# Design review of a minibinder against a Campylobacterales toxin

The target was a toxin from Campylobacterales, and the sequence used may represent only one domain of it. The binding site ran across several strands bearing hydrophobic and aromatic side chains, bordered by loops and by helices carrying lysine and arginine.

Target sequence: MITYGKEKNELLKQSRGIGFEEIIAAIDAGKVLDVYDHPDQVNYSGQKIYVVEALEYVYLIPFICNEEGIFLKTIIPSRKAKKIYKGDTNV

The starting design was an 86-residue minibinder that met this surface mainly through its first strand and second helix.

Starting sequence: GISISYDGINIEVKALKADKEKGILEAEVTFTDEKTKEKLTATAIVSMENDELQIDGDEKYEELSKGRKWVAKELLDEFYYQVINN

All structures and effects on binding were computed with a model, and none was measured. Each candidate was made from the working design, meaning the best one so far, and was compared with it.

## The first strand and its adjoining loop

The first candidate, Y6E with E74L, was expected to hurt binding severely. Binder Tyr6, on the first strand, had hydrogen-bonded to target His38 and Gln47 while resting against Tyr44, Gln47, Pro62 and Thr74. Binder Glu74, on the second helix, had touched target Leu60 and hydrogen-bonded to Ser78. The variant could not be placed reliably on the target. Glutamate probably made a poor replacement for a well-surrounded aromatic ring, and leucine has no hydrogen-bonding side chain, but the two effects could not be separated.

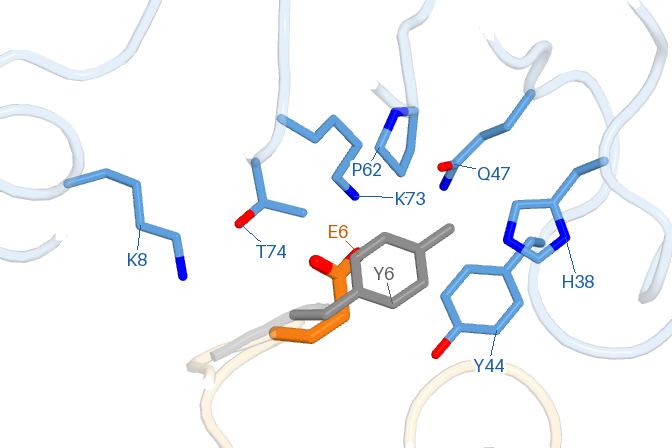
Y6E is shown with target His38, Tyr44, Gln47, Pro62 and Thr74, with the old side chain gray, the new one orange and target residues blue. Each close-up shows one of several predicted models, with close polar atoms joined by dashes; a bond that most other predictions lack is treated as absent in the text.

Together, D7E, E52D and E59K were expected to help. In the binder loop, Asp7 had only leaned on target Tyr44. Glu7, one methylene longer, kept that contact and added a hydrogen bond to target Gln47 and a salt bridge to target Lys73. On the binder's fifth strand, Asp52 paired with target Lys80, where Glu52 had lacked a steady partner. Binder position 59 made no lasting contact in either form. The new pairings with lysines plausibly explained the gain, and all three substitutions entered the working design.

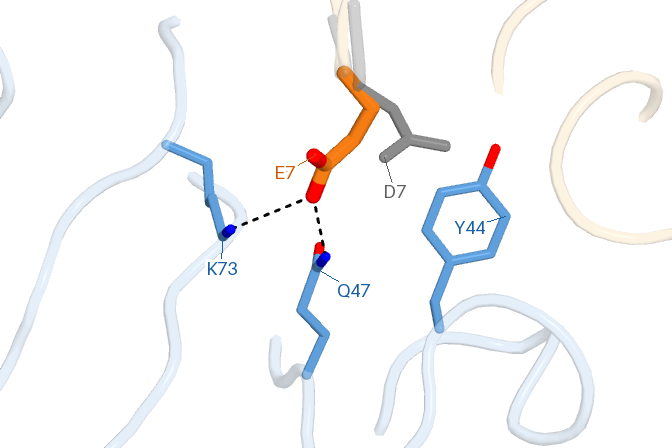
D7E is shown beside target Tyr44, Gln47 and Lys73.

## The second helix beside target Arg79 and Lys80

Combining E26D with D77Y was expected to hurt badly. Binder Glu26, on the third strand, had no regular contact with the target, whereas Asp77, on the second helix, had formed a salt bridge with target Arg79. No dependable complex emerged. Loss of the charge pair was the more obvious suspect, although an effect of position 26 on the binder's fold could not be excluded.

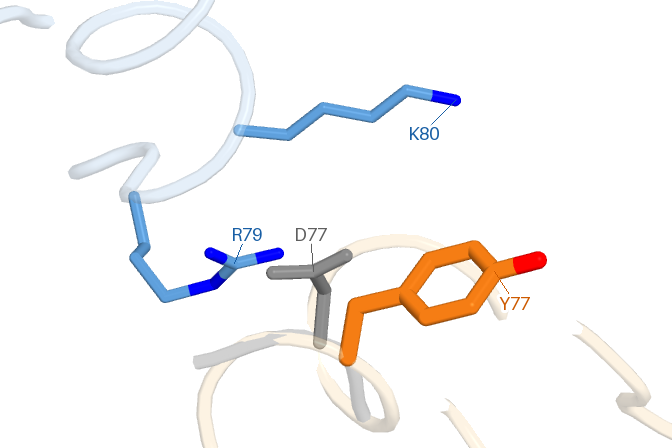
D77Y is overlaid on the earlier design's pose, next to target Arg79 and Lys80.

The next candidate carried E28Q and D77Y, and it was expected to hurt greatly. Binder Glu28 was another third-strand residue without a steady target partner, so the only direct interaction at stake was again the bridge to target Arg79. The binding arrangement was uncertain, leaving no trustworthy contacts for the tyrosine.

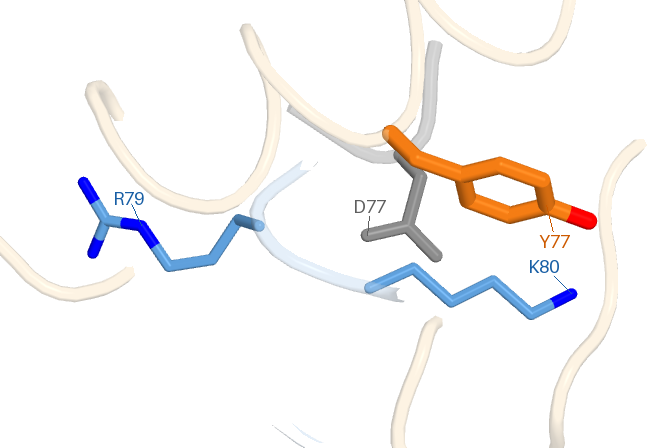
D77Y is shown with target Arg79 and Lys80.

With I4V, Q54I and D77Y, the change was expected to hurt considerably. Binder Ile4 had lain against target Arg16 and Ile76, while binder Gln54 had made no consistent contact. This candidate shortened a hydrophobic side chain on the first strand as well as removing the acid facing target Arg79. Without a reliable pose, the loss could not be divided among the substitutions.

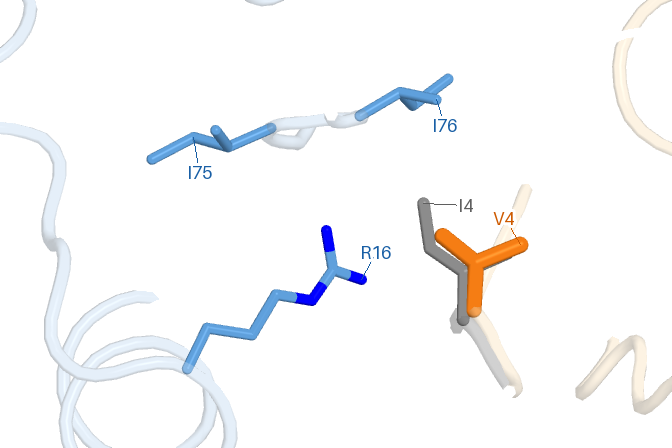
I4V is superimposed on the earlier design's pose, near target Arg16, Ile75 and Ile76.

E74N paired with D77Y was expected to hurt severely. Both substitutions removed negative charge from one face of the binder helix, where Glu74 had met target Leu60 and Ser78 and Asp77 had met target Arg79. The variant found no convincing placement. A less acidic helix may have been a poorer match for this basic stretch of the target.

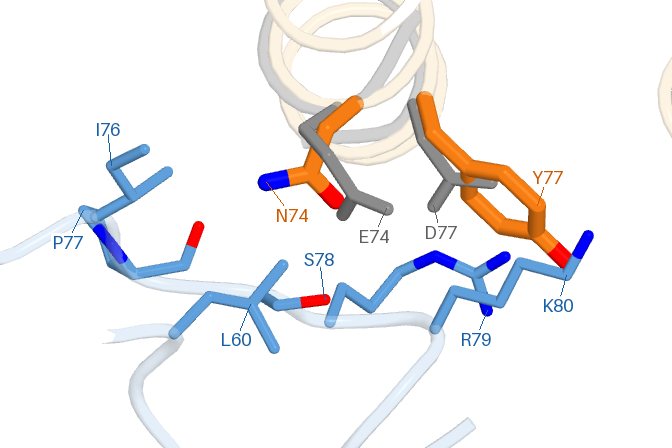
D77Y and E74N are laid onto the earlier design's pose, with target Leu60 and Ile76 through Lys80.

S3N with D77Y was expected to leave binding about the same. Binder Ser3 had only grazed target Arg16, whereas Asn3 made a backbone hydrogen bond to it. Binder Tyr77 gave up the salt bridge but lay against target Arg79 and Lys80, and binder Tyr81 gained a hydrogen bond to target Lys83. An aromatic ring can rest along the aliphatic stems of basic residues, and these contacts may together have offset the lost charge pair. Tyrosine could therefore be accommodated in this setting, but the working design stayed unchanged.

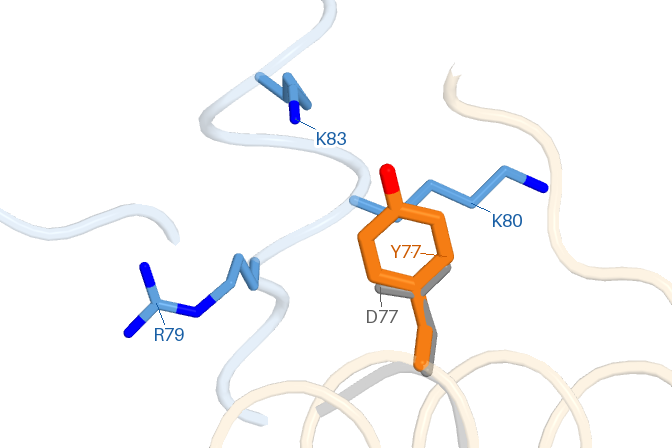
D77Y is shown among target Arg79, Lys80 and Lys83.

## Along the second helix and the target's His38 loop

The candidate bearing G67F and D77Q was expected to hurt greatly. Binder Phe67 kept the backbone hydrogen bond that glycine had made to target Asp40 and added packing against His38, Asp40 and Tyr44. Binder Gln77 touched target Lys80 in place of the bridge to Arg79. Elsewhere, binder Tyr6 shifted its packing from target Tyr44 to Gln47, binder Trp70 lost target Leu60, and binder Asp51 stopped resting on target Lys83. The bulky ring may have displaced its neighbours, though the missing charge could also have been responsible.

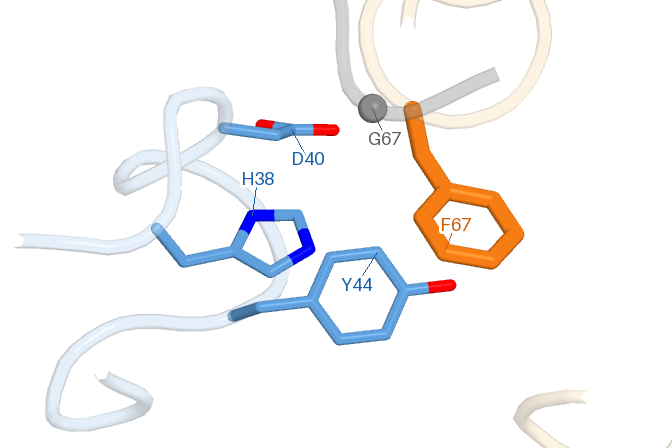
G67F is shown against target His38, Asp40 and Tyr44.

Making D52H and Y81F together was expected to hurt badly. Binder Asp52 had formed a salt bridge with target Lys80, and binder Tyr81 had rested on target Arg79. Histidine removed the negative charge, while phenylalanine kept the ring but dropped its hydroxyl. The modelled complex was too uncertain to show which mattered more.

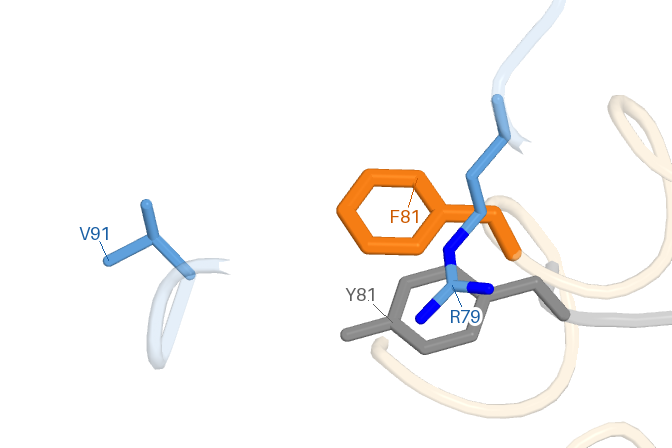
Y81F is shown near target Arg79 and Val91.

Y6F, R68Y and Y81L were expected to hurt severely as a set. Phenylalanine lacked the hydroxyl that had allowed binder Tyr6 to hydrogen-bond with target His38 and Gln47. Binder Arg68 had only brushed target Tyr44, and leucine at binder position 81 removed the ring lying on target Arg79. No reliable pose was obtained. Both candidates that altered Tyr6 fared poorly, which suggested a need for its ring and hydroxyl together, although neither changed it alone.

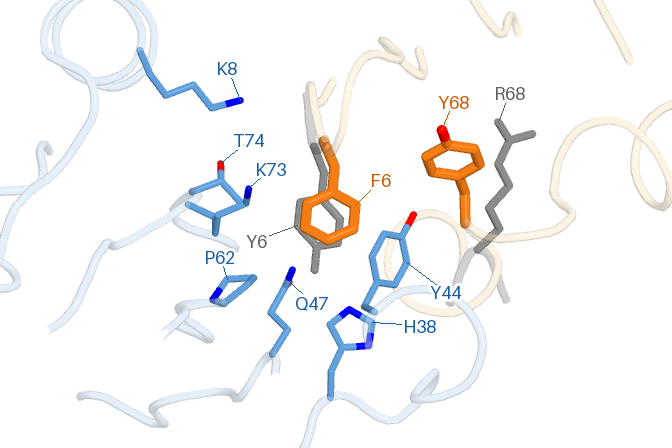
Y6F and R68Y are shown with target residues including His38, Tyr44, Gln47 and Pro62.

For G67I with W70V, the result was expected to hurt binding greatly. Binder Trp70 had spanned target His38, Pro39, Ile49, Leu60 and Ile76, a largely hydrophobic patch much wider than a valine can cover. Isoleucine also put a branched side chain where binder Gly67 had approached target Asp40 closely. Either lost packing or crowding could explain why the variant had no well-defined placement.

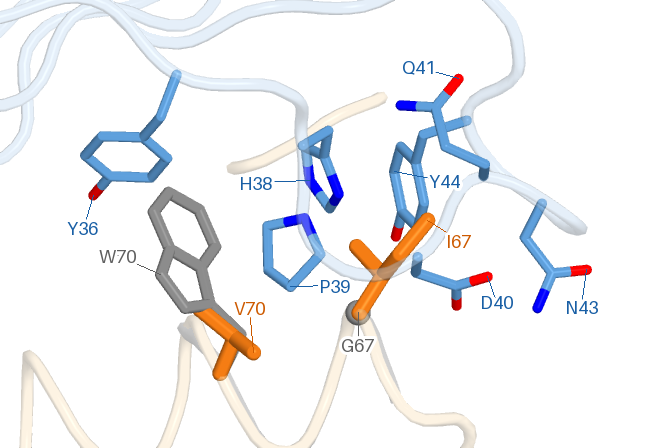
W70V and G67I are overlaid on the earlier design's pose, beside target Tyr36, His38, Pro39, Asp40 and Tyr44.

## The surface around target Tyr57, Ile76 and Pro77

M48Y together with E78W was expected to help. On the binder's fourth strand, Met48 had scarcely reached target Arg79, whereas Tyr48 lay against it and hydrogen-bonded to both Arg79 and Lys83. Binder Glu78 had contacted target Tyr57 and Arg79, with hydrogen bonds to the former and to the backbone of the latter. Trp78 exchanged these for packing against target Tyr57 and Pro77, whose rings offer a suitable surface for an indole. Binder Asp51 lost its packing against target Lys83. Either new aromatic residue could have supplied the gain, and both were carried forward.

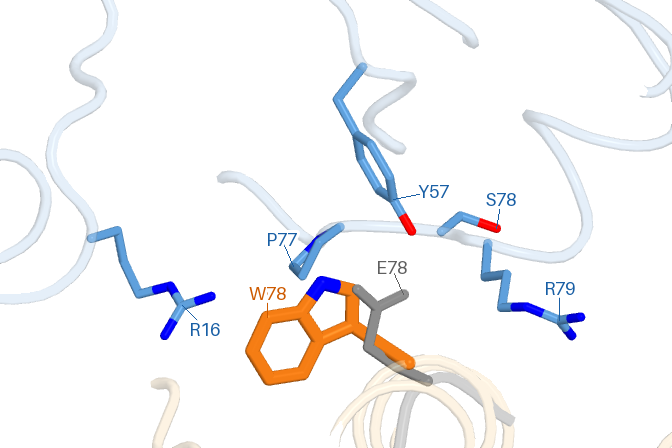
E78W is shown with target Arg16, Tyr57, Pro77, Ser78 and Arg79.

A candidate combining E74N, D77Y and the reversion W78E was expected to hurt badly. It altered the binder's contacts with target Leu60 and Ser78 and took the indole away from target Tyr57 and Pro77. It also removed binder Asp77, which by then both bridged to target Arg79 and hydrogen-bonded to the backbone of Lys80. No credible binding geometry was found.

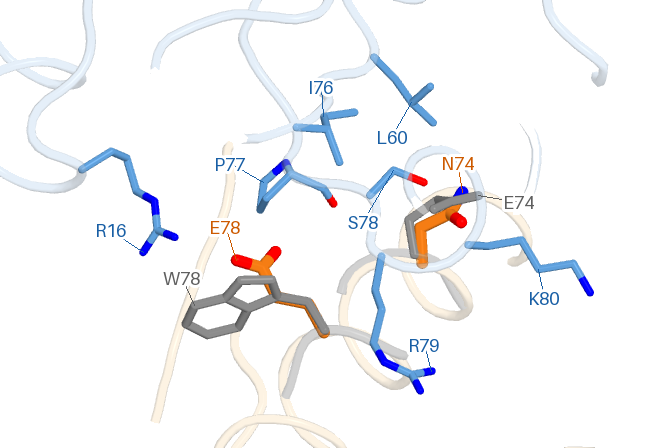
W78E and E74N are placed on the earlier design's pose, with target Arg16, Leu60 and Ile76 through Lys80.

E74N and W78E without a third substitution were expected to hurt, though less severely. Binder Asn74 only skimmed target Leu60, Ile76 and Ser78, losing the hydrogen bond to the serine. Binder Glu78 touched target Tyr57 and Pro77 and recovered its earlier hydrogen bonds. Binder Ser3 and Ile4 gained contacts with target Arg16, while binder Tyr48 no longer rested on target Arg79. Because the preceding candidate differed only by D77Y, the comparison indicated that this substitution carried its own cost in this background.

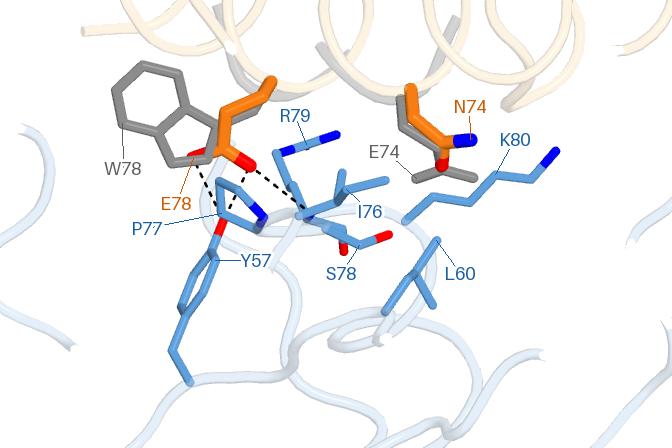
W78E and E74N are shown beside target Tyr57, Leu60 and Ile76 through Lys80.

The pairing of I4V with E74N was expected to help. Binder Ile4 had rested on target Ile76, while the smaller Val4 made only glancing contact with Arg16, Thr74 and Ile75. Binder Asn74 kept the hydrogen bond to target Ser78 and packed against Ile76 instead of Leu60. Binder Ser5, Trp70 and Val71 gained packing against target Lys8, Pro62 and Ile76 respectively, although binder Tyr48 lost its packing on target Arg79 and its hydrogen bond to Lys83.

The two shorter side chains may have let the helix settle around target Ile76. Each had appeared earlier in unfavorable candidates, always alongside D77Y or W78E, so their value could not be read from those results. Both joined the working design.

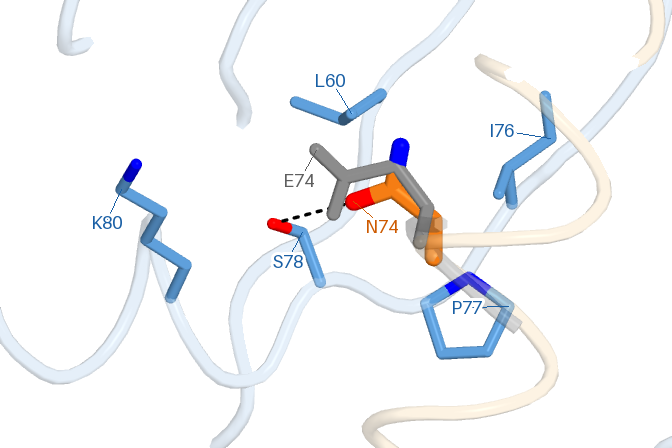
E74N is shown with target Leu60, Ile76, Pro77, Ser78 and Lys80.

## Binder positions 77 and 78

Introducing S3N, D77Y and W78E was expected to hurt greatly. Binder Ser3 had lightly touched target Ser15 and Arg16. Binder Asp77 had engaged target Arg79 and the Lys80 backbone, and binder Trp78 had covered target Tyr57 and Pro77. The variant could not be positioned with confidence. S3N and D77Y had been tolerated alongside Glu78 in an earlier working design, and the contacts did not explain the difference.

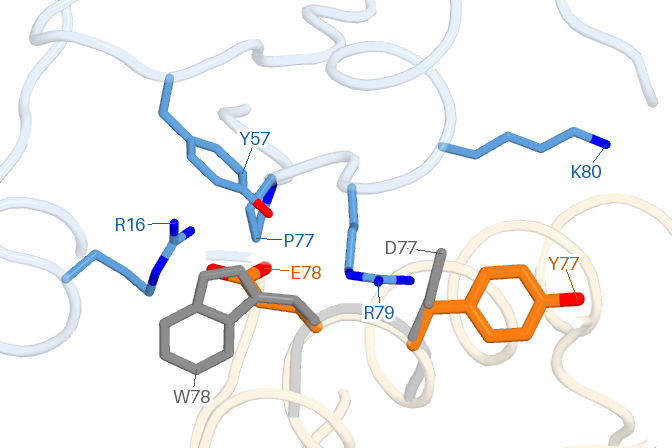
W78E and D77Y are overlaid on the earlier design's pose, near target Arg16, Tyr57, Pro77, Arg79 and Lys80.

N10L with D77Y was expected to hurt severely. Binder Asn10, on the second strand, had no persistent target contact, and the variant lacked a dependable pose even with Trp78 retained. This pointed again to the interactions of binder Asp77 with target Arg79 and Lys80, though an indirect effect of the leucine remained possible.

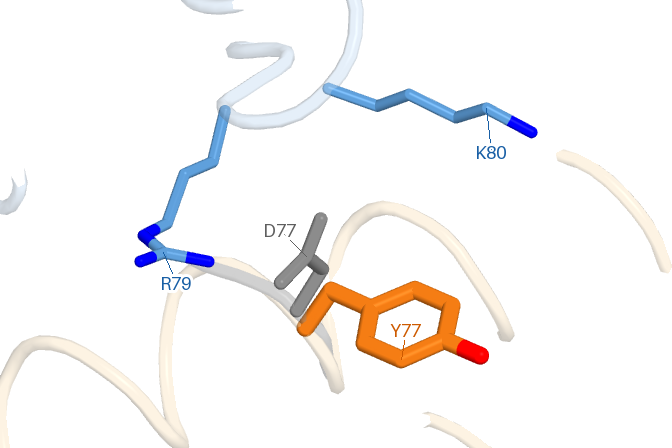
D77Y is superimposed on the earlier design's pose, beside target Arg79 and Lys80.

On their own, D77Y and W78E were expected to hurt badly. The binder adopted a different pose, in which Tyr77 had no steady partner and Glu78 lay against target Phe71 and formed a salt bridge with target Lys73. The Asp77 and Trp78 pair had probably helped hold the helix in register over target Tyr57, Pro77 and Arg79, and a salt bridge elsewhere did not compensate.

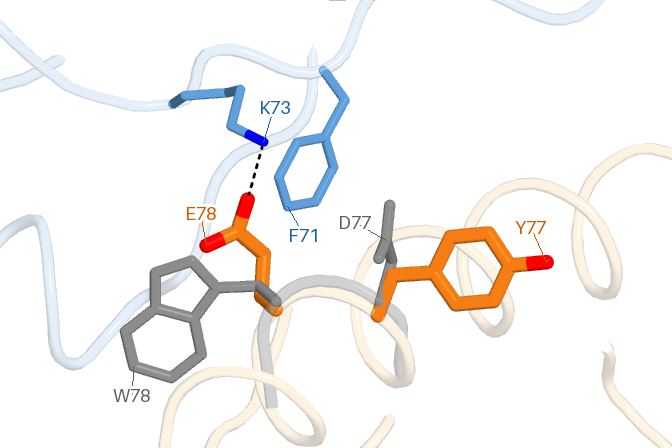
W78E and D77Y are shown with target Phe71 and Lys73, with the old binder laid onto the new pose.

V46A combined with D77Y and W78E was expected to hurt greatly. Binder Val46, on the fourth strand, had made no stable contact with the target, so alanine offered no evident replacement for the salt bridge and aromatic packing removed from the helix. The complex was poorly defined, and the working design was retained.

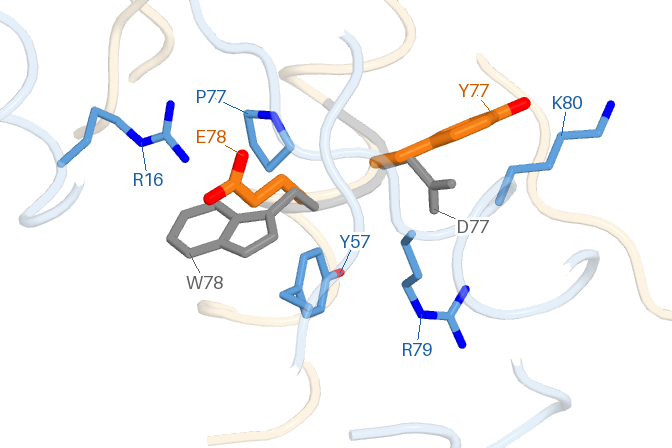
W78E and D77Y are laid onto the earlier design's pose, with target Arg16, Tyr57, Pro77, Arg79 and Lys80.

## The interface as a whole

The best design was the candidate that added I4V and E74N to the previously retained D7E, E52D, E59K, M48Y and E78W. It was predicted to bind far better than the starting design, and its interface was modelled with confidence.

Final sequence: GISVSYEGINIEVKALKADKEKGILEAEVTFTDEKTKEKLTATAIVSYENDDLQIDGDKKYEELSKGRKWVAKNLLDWFYYQVINN

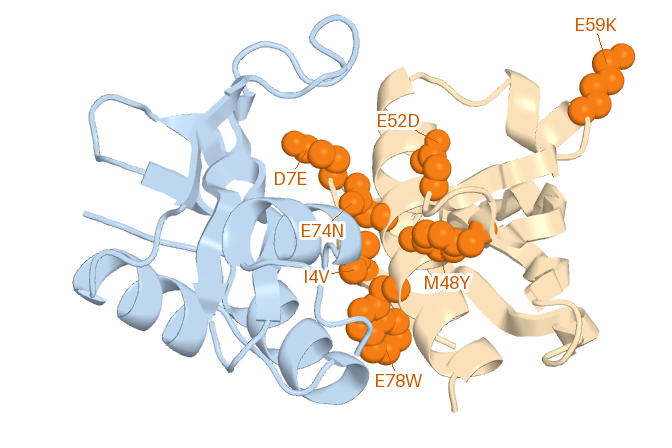
The whole final complex is shown with the target pale blue, the binder pale orange and the side chains that differ from the start as orange spheres.

On the binder's first strand and loop, the predictions favored tyrosine at position 6, hydrogen-bonded to target His38 and Gln47, followed by a glutamate long enough to reach target Lys73. On the second helix, they favored glycine at 67 beside target Asp40, tryptophan at 70 across the hydrophobic patch, and tryptophan at 78 against target Tyr57 and Pro77. The smaller Val4 and Asn74 were favored as a pair near target Ile76. Target Arg79 was best served by binder Asp77, with Tyr48 and Tyr81 alongside. Binder Tyr81 also reached target Asn90 and Val91, and binder Asp51 paired with target Lys83.

The predictions argued against adding bulk at binder position 67, shrinking Trp70, or replacing Tyr6 or Tyr81. They also disfavored removing the acid at 77, which was tolerated in only one setting, and returning Trp78 to glutamate. Since every candidate combined substitutions, these preferences were best supported in the combinations tried. Overall, the predictions favored aromatic side chains over the target's hydrophobic surface and acidic ones within reach of its basic edges.